Substitutions in an antibody Fv designed against a phage tail assembly protein

The target is a phage tail assembly protein from Pseudomonadota: MVAKITKPAGADEDKKDLPAWLKPGDGFVDVVLSRALDLSGSKTTVLRVREVTVDDQLTVEEMKGSEARKEISLFANLCEVSPADIAKLPLRDYARLQASLGVFTD

The starting Fv, numbered sequentially along each chain, is: VH: QVQLVQSGPEVKKPGTSMKISCKASGFTFTKYNIQWVRQARGQRLEWIGWIIPLTGNTNYAQKFQERVTITRDMSTSTAYMELSSLRSEDTAVYYCAALNLRIRAIEYWGQGTLVTVSS VL: DIQMTQSPSSLSASVGDRVTITCRASQSIDADLNWYQQKPGRAPKLLIYAANLLDSGVPSRFSGSGSGTDFTLTISSLQPEDFATYYCQQILYGPSTFGQGTKLEIK

Modelled complex:
């Protein structure tokens, strides 16, 4: 076996299989929806979630409203869609977006 | 290594409140949500609720909705669960647990906190 | 809330036996089902996530199957360390729910 530089033990050491609907990319993750949805007049089957930044965390901390509404606004920004588009997602698809938060932070 | 360390056992009188802390270390707090699960002696696991640390968003089982508050402190990587209006039926071991968001499964469990409610 | 019903509630088996435990959801939960093992006096431990994916370090004699409403945990050749209580958990819907548990005893 050829030795390679890999992540150190104790970091993200377990390479677990991800659900089929969670597709990481470079600086983003694509979330496949459970069915095609009409978002702002477009038939959408995938939402691209960009990487969460420190600025995003600060923005969430500074928002007013319930924590649920803040989270909807965060996803709207990360996916570049309206908060209304996020708010009308079926609950199973919203849960897929929540899972995407676990992809980026090392 | 990953650890979830909970505050120690409590003995409480009915009608009072209790608050358990859960200090996380050895993992990126924002990659997980923190769940709370309890188990009375000889009984099933009972889900109480969760919090997503990044956003502060919570979800509670309807049974607990009126009495439970889950919070977190990002600066100390600590989650808290407070249960008010305690009754003898609330006597149980309370676990905090770290659900890995990207696989949606609980990977790590705290050691448990025994809360005894008696007059 | 989604009801999760496990069968059987308890069973006895011998070392080397093939054991099957089932979990039924009151409505479809896709493949969002986890299996946990709990030994007395200990916190639960993850075995299977996403219905059929083995967690790291879990022996290959454990396997999971199913989707929708009916799910199965199988132990292909029971070992002495496998006697425990097994729980399924649905994680699709908040609030999340656990099955009532299946106690596996060694004869």
């Amino acid at each position: 076996m050829v030795a390679k530089i890999t992540k150190p033990a104790g970091a993200d050491e377990d390479k677990k299989d991800l659900p089929a609907w969670l597709k990481p990319g470079d600086g983003f993750v694509d979330v496949v929806l459970s069915r095609a949805l009409d978002l702002s007049g477009s038939k959408t089957t995938v939402l691209r979630v960009r990487e969460v930044t420190v600025d995003d965390q600060l923005t969430v901390e500074e928002m007013k409203g319930s924590e649920a509404r803040k989270e909807i606004s965060l996803f709207a920004n990360l996916c570049e869609v309206s908060p209304a588009d996020i708010a009308k997602l079926p609950l199973r698809d919203y849960a897929r977006l929540q899972a995407s938060l676990g992809v980026f932070t090392d | 290594q990953v650890q979830l360390v909970q505050s120690g056992p409590e003995v409480k009188k009915p009608g009072t409140s209790m608050k358990i802390s859960c200090k996380a270390s050895g993992f990126t707090f924002t990659k997980y949500n923190i769940q709370w699960v309890r188990q009375a002696r000889g009984q099933r696991l009972e889900w109480i609720g969760w919090i997503i640390p990044l956003t502060g968003n919570t979800n509670y089982a309807q049974k607990f909705q009126e009495r439970v508050t889950i919070t977190r402190d990002m600066s100390t990587s600590t989650a808290y669960m407070e249960l008010s209006s305690l009754r003898s039926e609330d006597t149980a071991v309370y676990y905090c647990a770290a659900l890995n968001l990207r696989i949606r499964a609980i990977e790590y469990w705290g050691q448990g906190t025994l809360v005894t409610v008696s007059s | 809330d989604i009801q999760m019903t496990q069968s059987p509630s308890s069973l006895s088996a011998s070392v080397g036996d093939r054991v099957t435990i089932t979990c039924r959801a009151s409505q479809s939960i896709d493949a969002d089902l986890n299996w946990y093992q709990q030994k007395p006096g200990r916190a639960p431990k993850l075995l299977i996530y996403a219905a059929n994916l083995l967690d790291s370090g879990v022996p290959s004699r454990f396997s999971g199957s199913g989707s929708g409403t009916d799910f199965t945990l199988t132990i292909s050749s029971l070992q002495p360390e496998d006697f425990a209580t097994y729980y399924c958990q649905q994680i699709l819907y908040g609030p999340s729910t656990f099955g009532q548990g299946t106690k596996l005893e060694i004869k």

All structures and binding changes are computed predictions for each variant, not measurements.

The first step sets heavy-chain Arg102 to Lys against the starting design, and the predicted advantage goes to the variant. In CDR-H3, Lys keeps Arg's packing on target Leu18 and Gly102 and adds target Val103, while heavy-chain Leu101 gains target Ala99. The slimmer side chain may fit this nonpolar patch more closely. The variant becomes the reference, the best design so far, on which the next step builds.

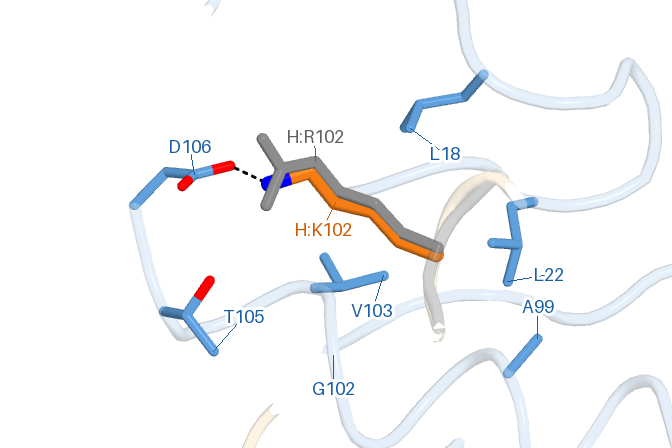
Heavy-chain Arg102 (gray) to Lys (orange), with target residues in blue, including Leu18, Gly102 and Val103. These views use one predicted model apiece and draw its polar contacts as dashes; the text goes by what most predictions agree on, which may be fewer bonds.

The variant with heavy-chain Leu54 to Phe and light-chain Asn52 to Asp is classed as strongly affinity-reducing in the prediction. Heavy-chain Leu54, in CDR-H2, packs on target Val52, Gln57 and Leu101, whereas light-chain Asn52 has no steady contact. The variant cannot be placed confidently on the target, and neither substitution can be singled out. The reference stays.

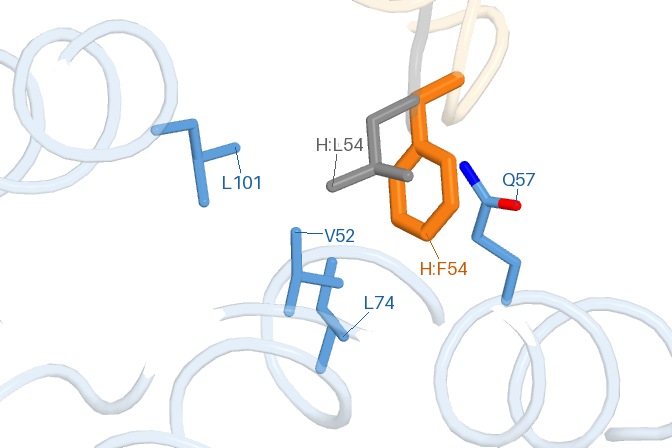
Heavy-chain Leu54 to Phe, with target Val52, Gln57, Leu74 and Leu101.

If we introduce heavy-chain Lys31 to Ser, heavy-chain Thr55 to Tyr and light-chain Asp30 to Thr, we see much looser predicted binding. In the reference, these binder residues respectively touch target Gly102 and Thr105, hydrogen-bond to target Glu71, and form a salt bridge with target Arg92. No reliable complex emerges with all of them replaced, and the set is dropped.

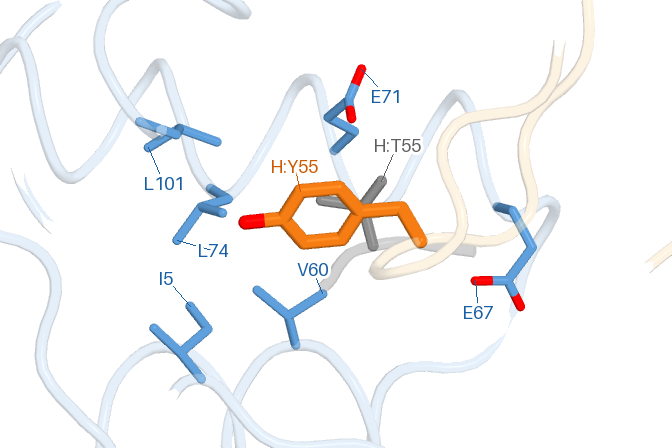
Heavy-chain Thr55 to Tyr, with target Val60, Glu67, Glu71 and Leu74.

Light-chain Asp30 to Glu is expected to weaken binding. The longer acid in CDR-L1 keeps the salt bridge to target Arg92 and adds another to target Arg96, so the contacts do not explain the loss. Asp is retained.

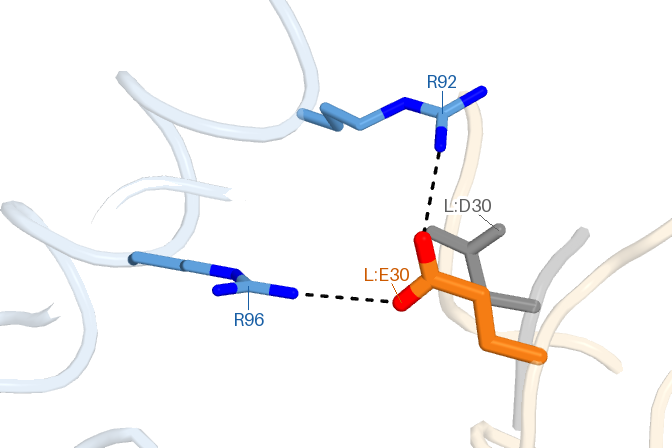
Light-chain Asp30 to Glu, with target Arg92 and Arg96.

With heavy-chain Pro53 to Ala, Leu54 to Phe and Asn100 to Asp set against the reference, the predicted advantage lies with the variant. Heavy-chain Phe54 keeps target Val52 and Gln57 and exchanges target Leu101 for Leu74; the other substituted positions have no steady contact before or after. Heavy-chain Met74 gains target Gln57, and heavy-chain Lys31 loses target Thr105.

The aromatic ring plausibly suits this largely hydrophobic site, but the credit cannot be divided. Its earlier poor showing may reflect the accompanying light-chain Asp52, or a need for the substitutions made here. All three enter the reference.

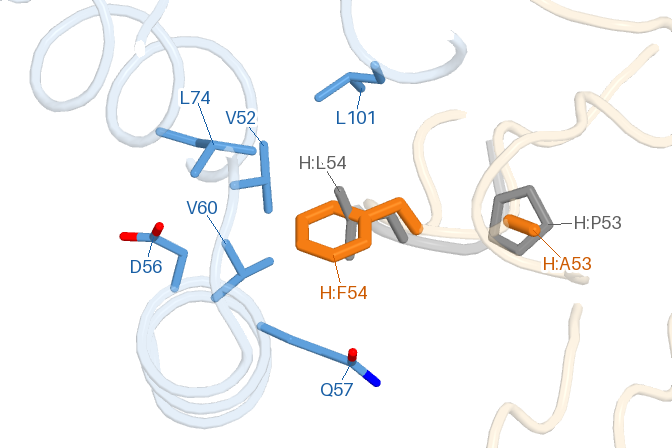
Heavy-chain Leu54 to Phe and Pro53 to Ala, with target Val52, Gln57, Leu74 and Leu101.

Heavy-chain Phe54 to Val, heavy-chain Gly56 to Phe and light-chain Ser56 to Arg together rate as sharply affinity-reducing in the model. Heavy-chain Val54 holds target Gln57 but loses Val52 and Leu74. Heavy-chain Phe56 packs on target Glu67, which Gly only grazed, and light-chain Arg56 merely brushes target Glu13 and Asp14. Lost hydrophobic packing is one possible cause, and none of the substitutions is kept.

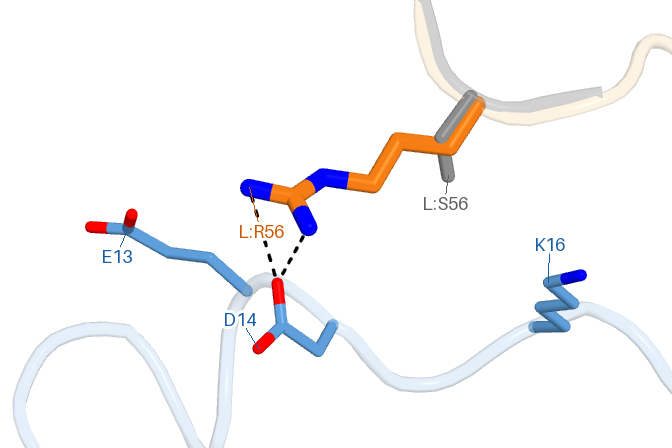
Light-chain Ser56 to Arg, with target Glu13, Asp14 and Lys16.

Introducing light-chain Asp30 to His gives looser computed binding. The salt bridge to target Arg92 becomes simple packing, and light-chain Tyr93 also loses that arginine. Since Glu fell short too, the position appears to favor both the charge and the short reach of Asp, which remains.

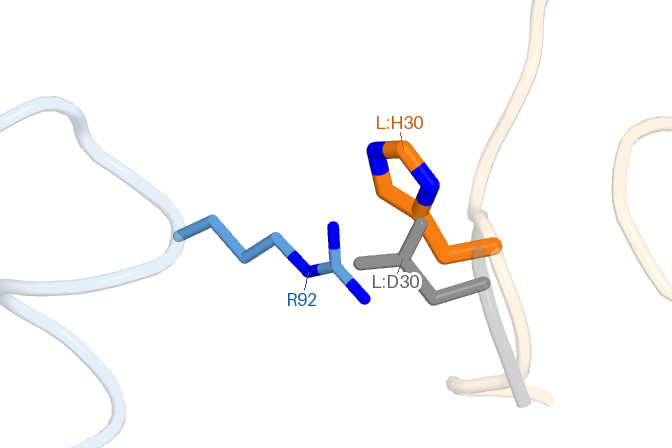
Light-chain Asp30 to His, with target Arg92.

The prediction for heavy-chain Lys102 to Thr is that it weakens binding. Thr still packs on target Gly102 and Val103 but trades Leu18 for Leu22, and heavy-chain Leu101 loses target Ala99. New heavy-chain contacts with target Thr105 do not compensate. Taken with the Arg result, this suggests a preference for a long, slender side chain, and Lys stays.

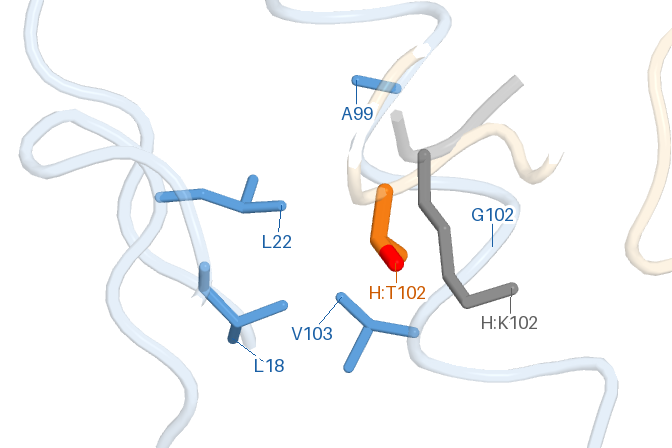
Heavy-chain Lys102 to Thr, with target Leu18, Leu22, Gly102 and Val103.

Light-chain Tyr93 to Thr, compared with the reference, is a predicted near tie. The smaller CDR-L3 residue keeps target Leu91 and gives up Arg92, while heavy-chain Lys31 regains target Thr105. The ring seems dispensable, but the reference is unchanged.

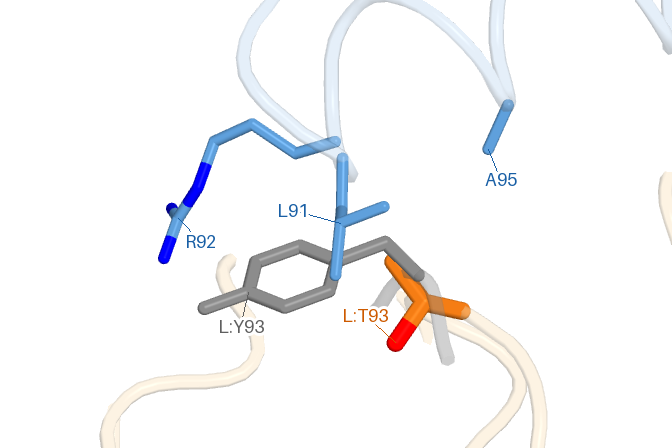
Light-chain Tyr93 to Thr, with target Leu91, Arg92 and Ala95.

The pair heavy-chain Thr55 to Arg and Asn57 to Ile is classified as heavily affinity-reducing by the calculation. Both original residues hydrogen-bond to target Glu71, and heavy-chain Asn57 also packs on target Ala68. The variant's placement is too uncertain to read contacts from. Arg could in principle pair with glutamate but may be too large, and Ile has no side-chain donor. The pair is discarded.

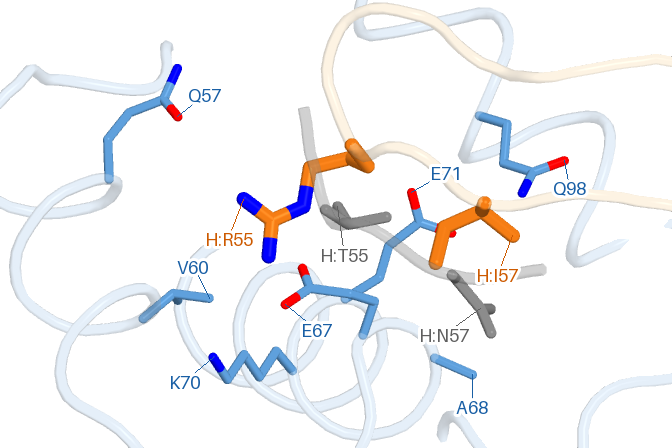
Heavy-chain Thr55 to Arg and Asn57 to Ile, with target Glu67, Ala68 and Glu71.

If heavy-chain Arg104 to Met is introduced, the modelled binding is far looser. Arg, in CDR-H3, packs on target Trp21 and Ala99, whereas Met keeps only Ala99. Light-chain Asp30 and Asp32 gain polar contacts with target Arg96 and Trp21, respectively, but packing is lost at light-chain Leu92 and Tyr93. A flat, charged guanidinium group often pairs well with a tryptophan ring, which may explain why Met is a poor replacement. Arg stays.

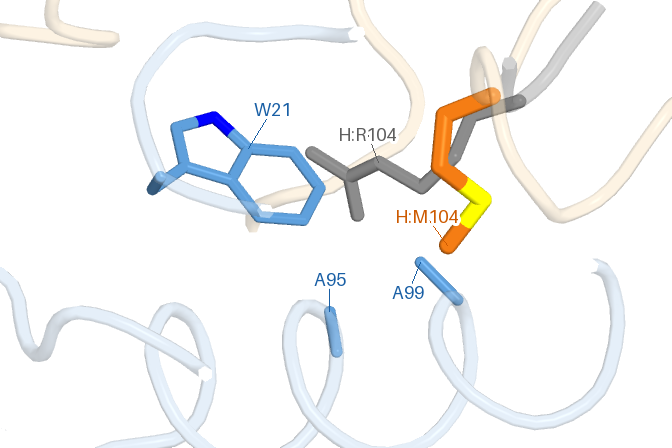
Heavy-chain Arg104 to Met, with target Trp21, Ala95 and Ala99.

Heavy-chain Thr28 to Asn with heavy-chain Arg104 to Ile is predicted to weaken binding greatly. The first replaces a CDR-H1 hydrogen-bond partner of target Asp106, and the second again removes the arginine beside target Trp21. No dependable binding arrangement is found. The Met result makes the loss of Arg the likelier cause, though Asn may contribute. Neither is carried forward.

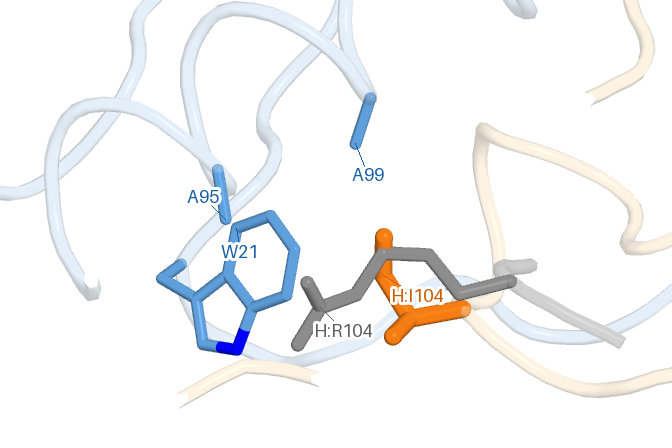
Heavy-chain Arg104 to Ile, with target Trp21, Ala95 and Ala99.

Heavy-chain Asn57 to Val, Leu101 to Thr and Ile103 to Phe, weighed against the reference, leave the reference with a large predicted advantage. Heavy-chain Val57 still touches target Glu71 but cannot hydrogen-bond to it. Heavy-chain Thr101 exchanges packing on target Ala99, Leu101 and Gly102 for a hydrogen bond to the Gly102 backbone. Heavy-chain Phe103 extends from target Lys16 to Asp17 and Leu18. The losses apparently outweigh the gains, in unknown proportions, and the set is dropped.

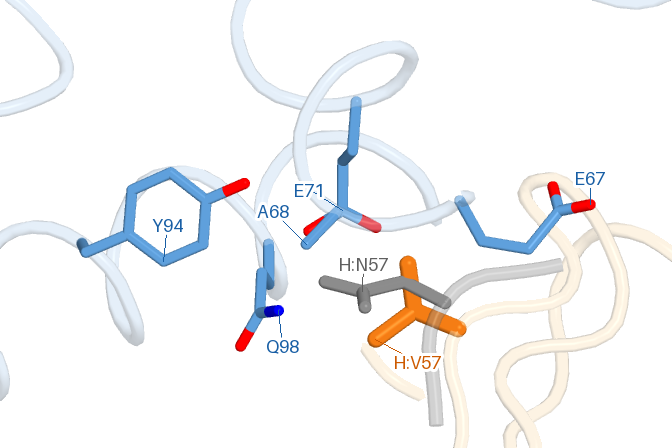
Heavy-chain Asn57 to Val, with target Glu67, Ala68 and Glu71.

Heavy-chain Thr55 to Tyr on its own falls in the severely affinity-reducing class, according to the prediction. Thr packs on target Glu71 and hydrogen-bonds to it, while the Tyr variant yields no trustworthy complex. Tyr also carries a hydroxyl, so size and reach are the probable difficulty, as suspected for Arg. This substitution could by itself account for the result of the third step. Thr is kept.

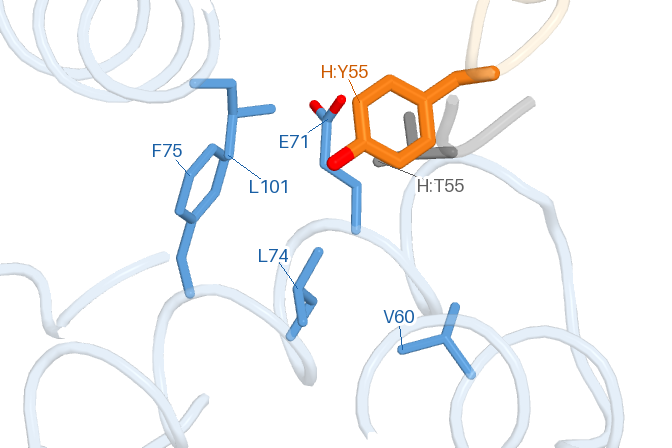
Heavy-chain Thr55 to Tyr, with target Val60, Glu71, Leu74 and Phe75.

When we introduce heavy-chain Asn33 to Ser and light-chain Ile91 to Val, we see tighter predicted binding. Neither position has a steady target contact before or after, and heavy-chain Leu101 loses target Gly102, so the contacts do not account for the gain. The smaller side chains may help the loops settle, individually or jointly. Both join the reference.

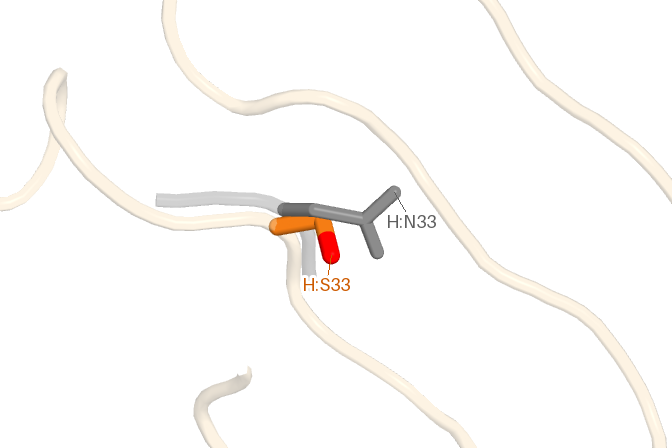
Heavy-chain Asn33 to Ser, with no target residue close enough to be drawn.

The expectation for heavy-chain Trp50 to Thr is that it leaves binding about unchanged. Trp, in CDR-H2, only skims target Gln98, and Thr makes no lasting contact. The large ring seems to add little at the interface, and the reference stands.

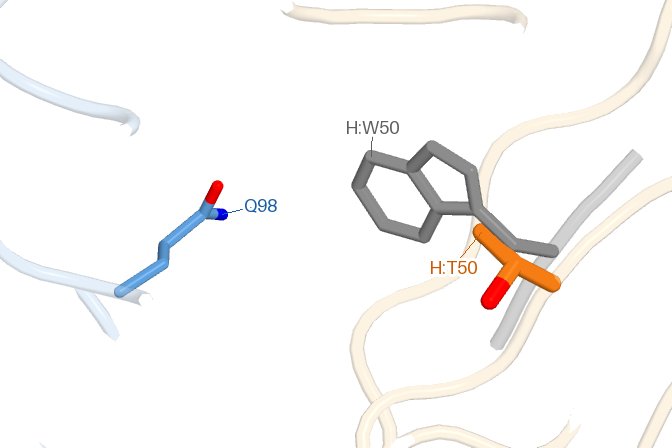
Heavy-chain Trp50 to Thr, with target Gln98.

Between heavy-chain Gly56 to Leu with light-chain Asp55 to Asn and the reference, the computed advantage goes to the reference. Heavy-chain Leu56 gains packing on target Glu67, while the salt bridge from light-chain Asp55 to target Lys16 becomes a neutral hydrogen bond. Either the lost charge or the loss of glycine's backbone freedom could be responsible, the latter also fitting the earlier Phe variant. Neither substitution is adopted.

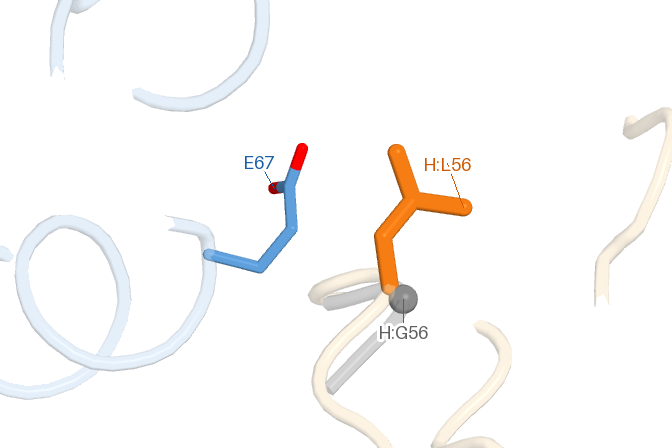
Heavy-chain Gly56 to Leu, with target Glu67.

The combination of heavy-chain Glu107 to Ile, light-chain Tyr49 to Asp and light-chain Leu92 to Arg is modelled as strongly affinity-reducing. The original residues respectively form a salt bridge with target Lys16, pack on target Asp17 while hydrogen-bonding to its backbone, and pack on target Arg92. The variant cannot be positioned with confidence. Removing an ion pair and placing like charges beside target Asp17 and Arg92 could each contribute. The reference is retained.

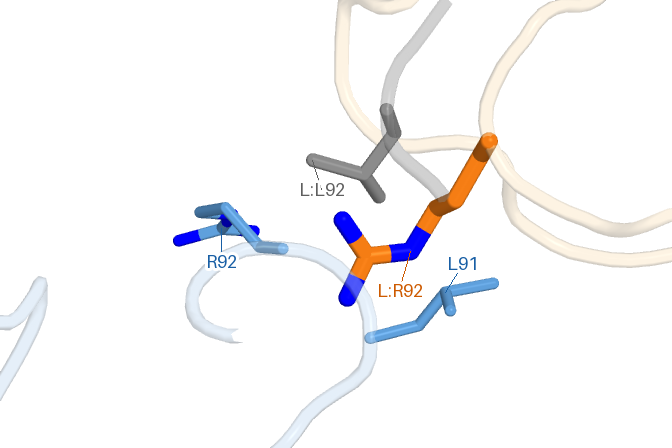
Light-chain Leu92 to Arg, with target Leu91 and Arg92.

The best design overall carries heavy-chain Asn33 to Ser, Pro53 to Ala, Leu54 to Phe, Asn100 to Asp and Arg102 to Lys, and light-chain Ile91 to Val. It is predicted to bind far better than the starting design, with a confidently modelled interface.

Its sequence is: VH: QVQLVQSGPEVKKPGTSMKISCKASGFTFTKYSIQWVRQARGQRLEWIGWIIAFTGNTNYAQKFQERVTITRDMSTSTAYMELSSLRSEDTAVYYCAALDLKIRAIEYWGQGTLVTVSS VL: DIQMTQSPSSLSASVGDRVTITCRASQSIDADLNWYQQKPGRAPKLLIYAANLLDSGVPSRFSGSGSGTDFTLTISSLQPEDFATYYCQQVLYGPSTFGQGTKLEIK

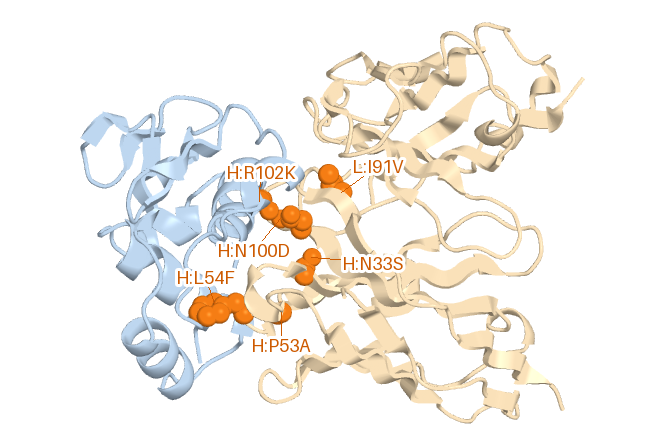
The final complex, with the target in pale blue, the binder in pale orange and side chains that differ from the start as orange spheres.

The predictions most clearly favor a small hydrogen-bonding Thr at heavy-chain 55 for target Glu71, Arg at heavy-chain 104 against target Trp21, a slender Lys at heavy-chain 102 across target Leu18 and Val103, and a short acid at light-chain 30 for target Arg92. Combined substitutions give less direct support to a large hydrophobe at heavy-chain 54 near target Val52 and Leu74, Gly at heavy-chain 56, Asn at heavy-chain 57 and Leu at heavy-chain 101. The same holds for acids at heavy-chain 107 and light-chain 55 facing target Lys16, and for smaller residues at heavy-chain 33 and light-chain 91. Heavy-chain 50 and light-chain 93 each tolerate Thr.

The predictions argue against bulk at heavy-chain 55, aliphatic replacements for heavy-chain Arg104 and, more tentatively, removing the acids that meet the target's basic residues or setting like charges together. An added contact alone is no assurance of tighter predicted binding.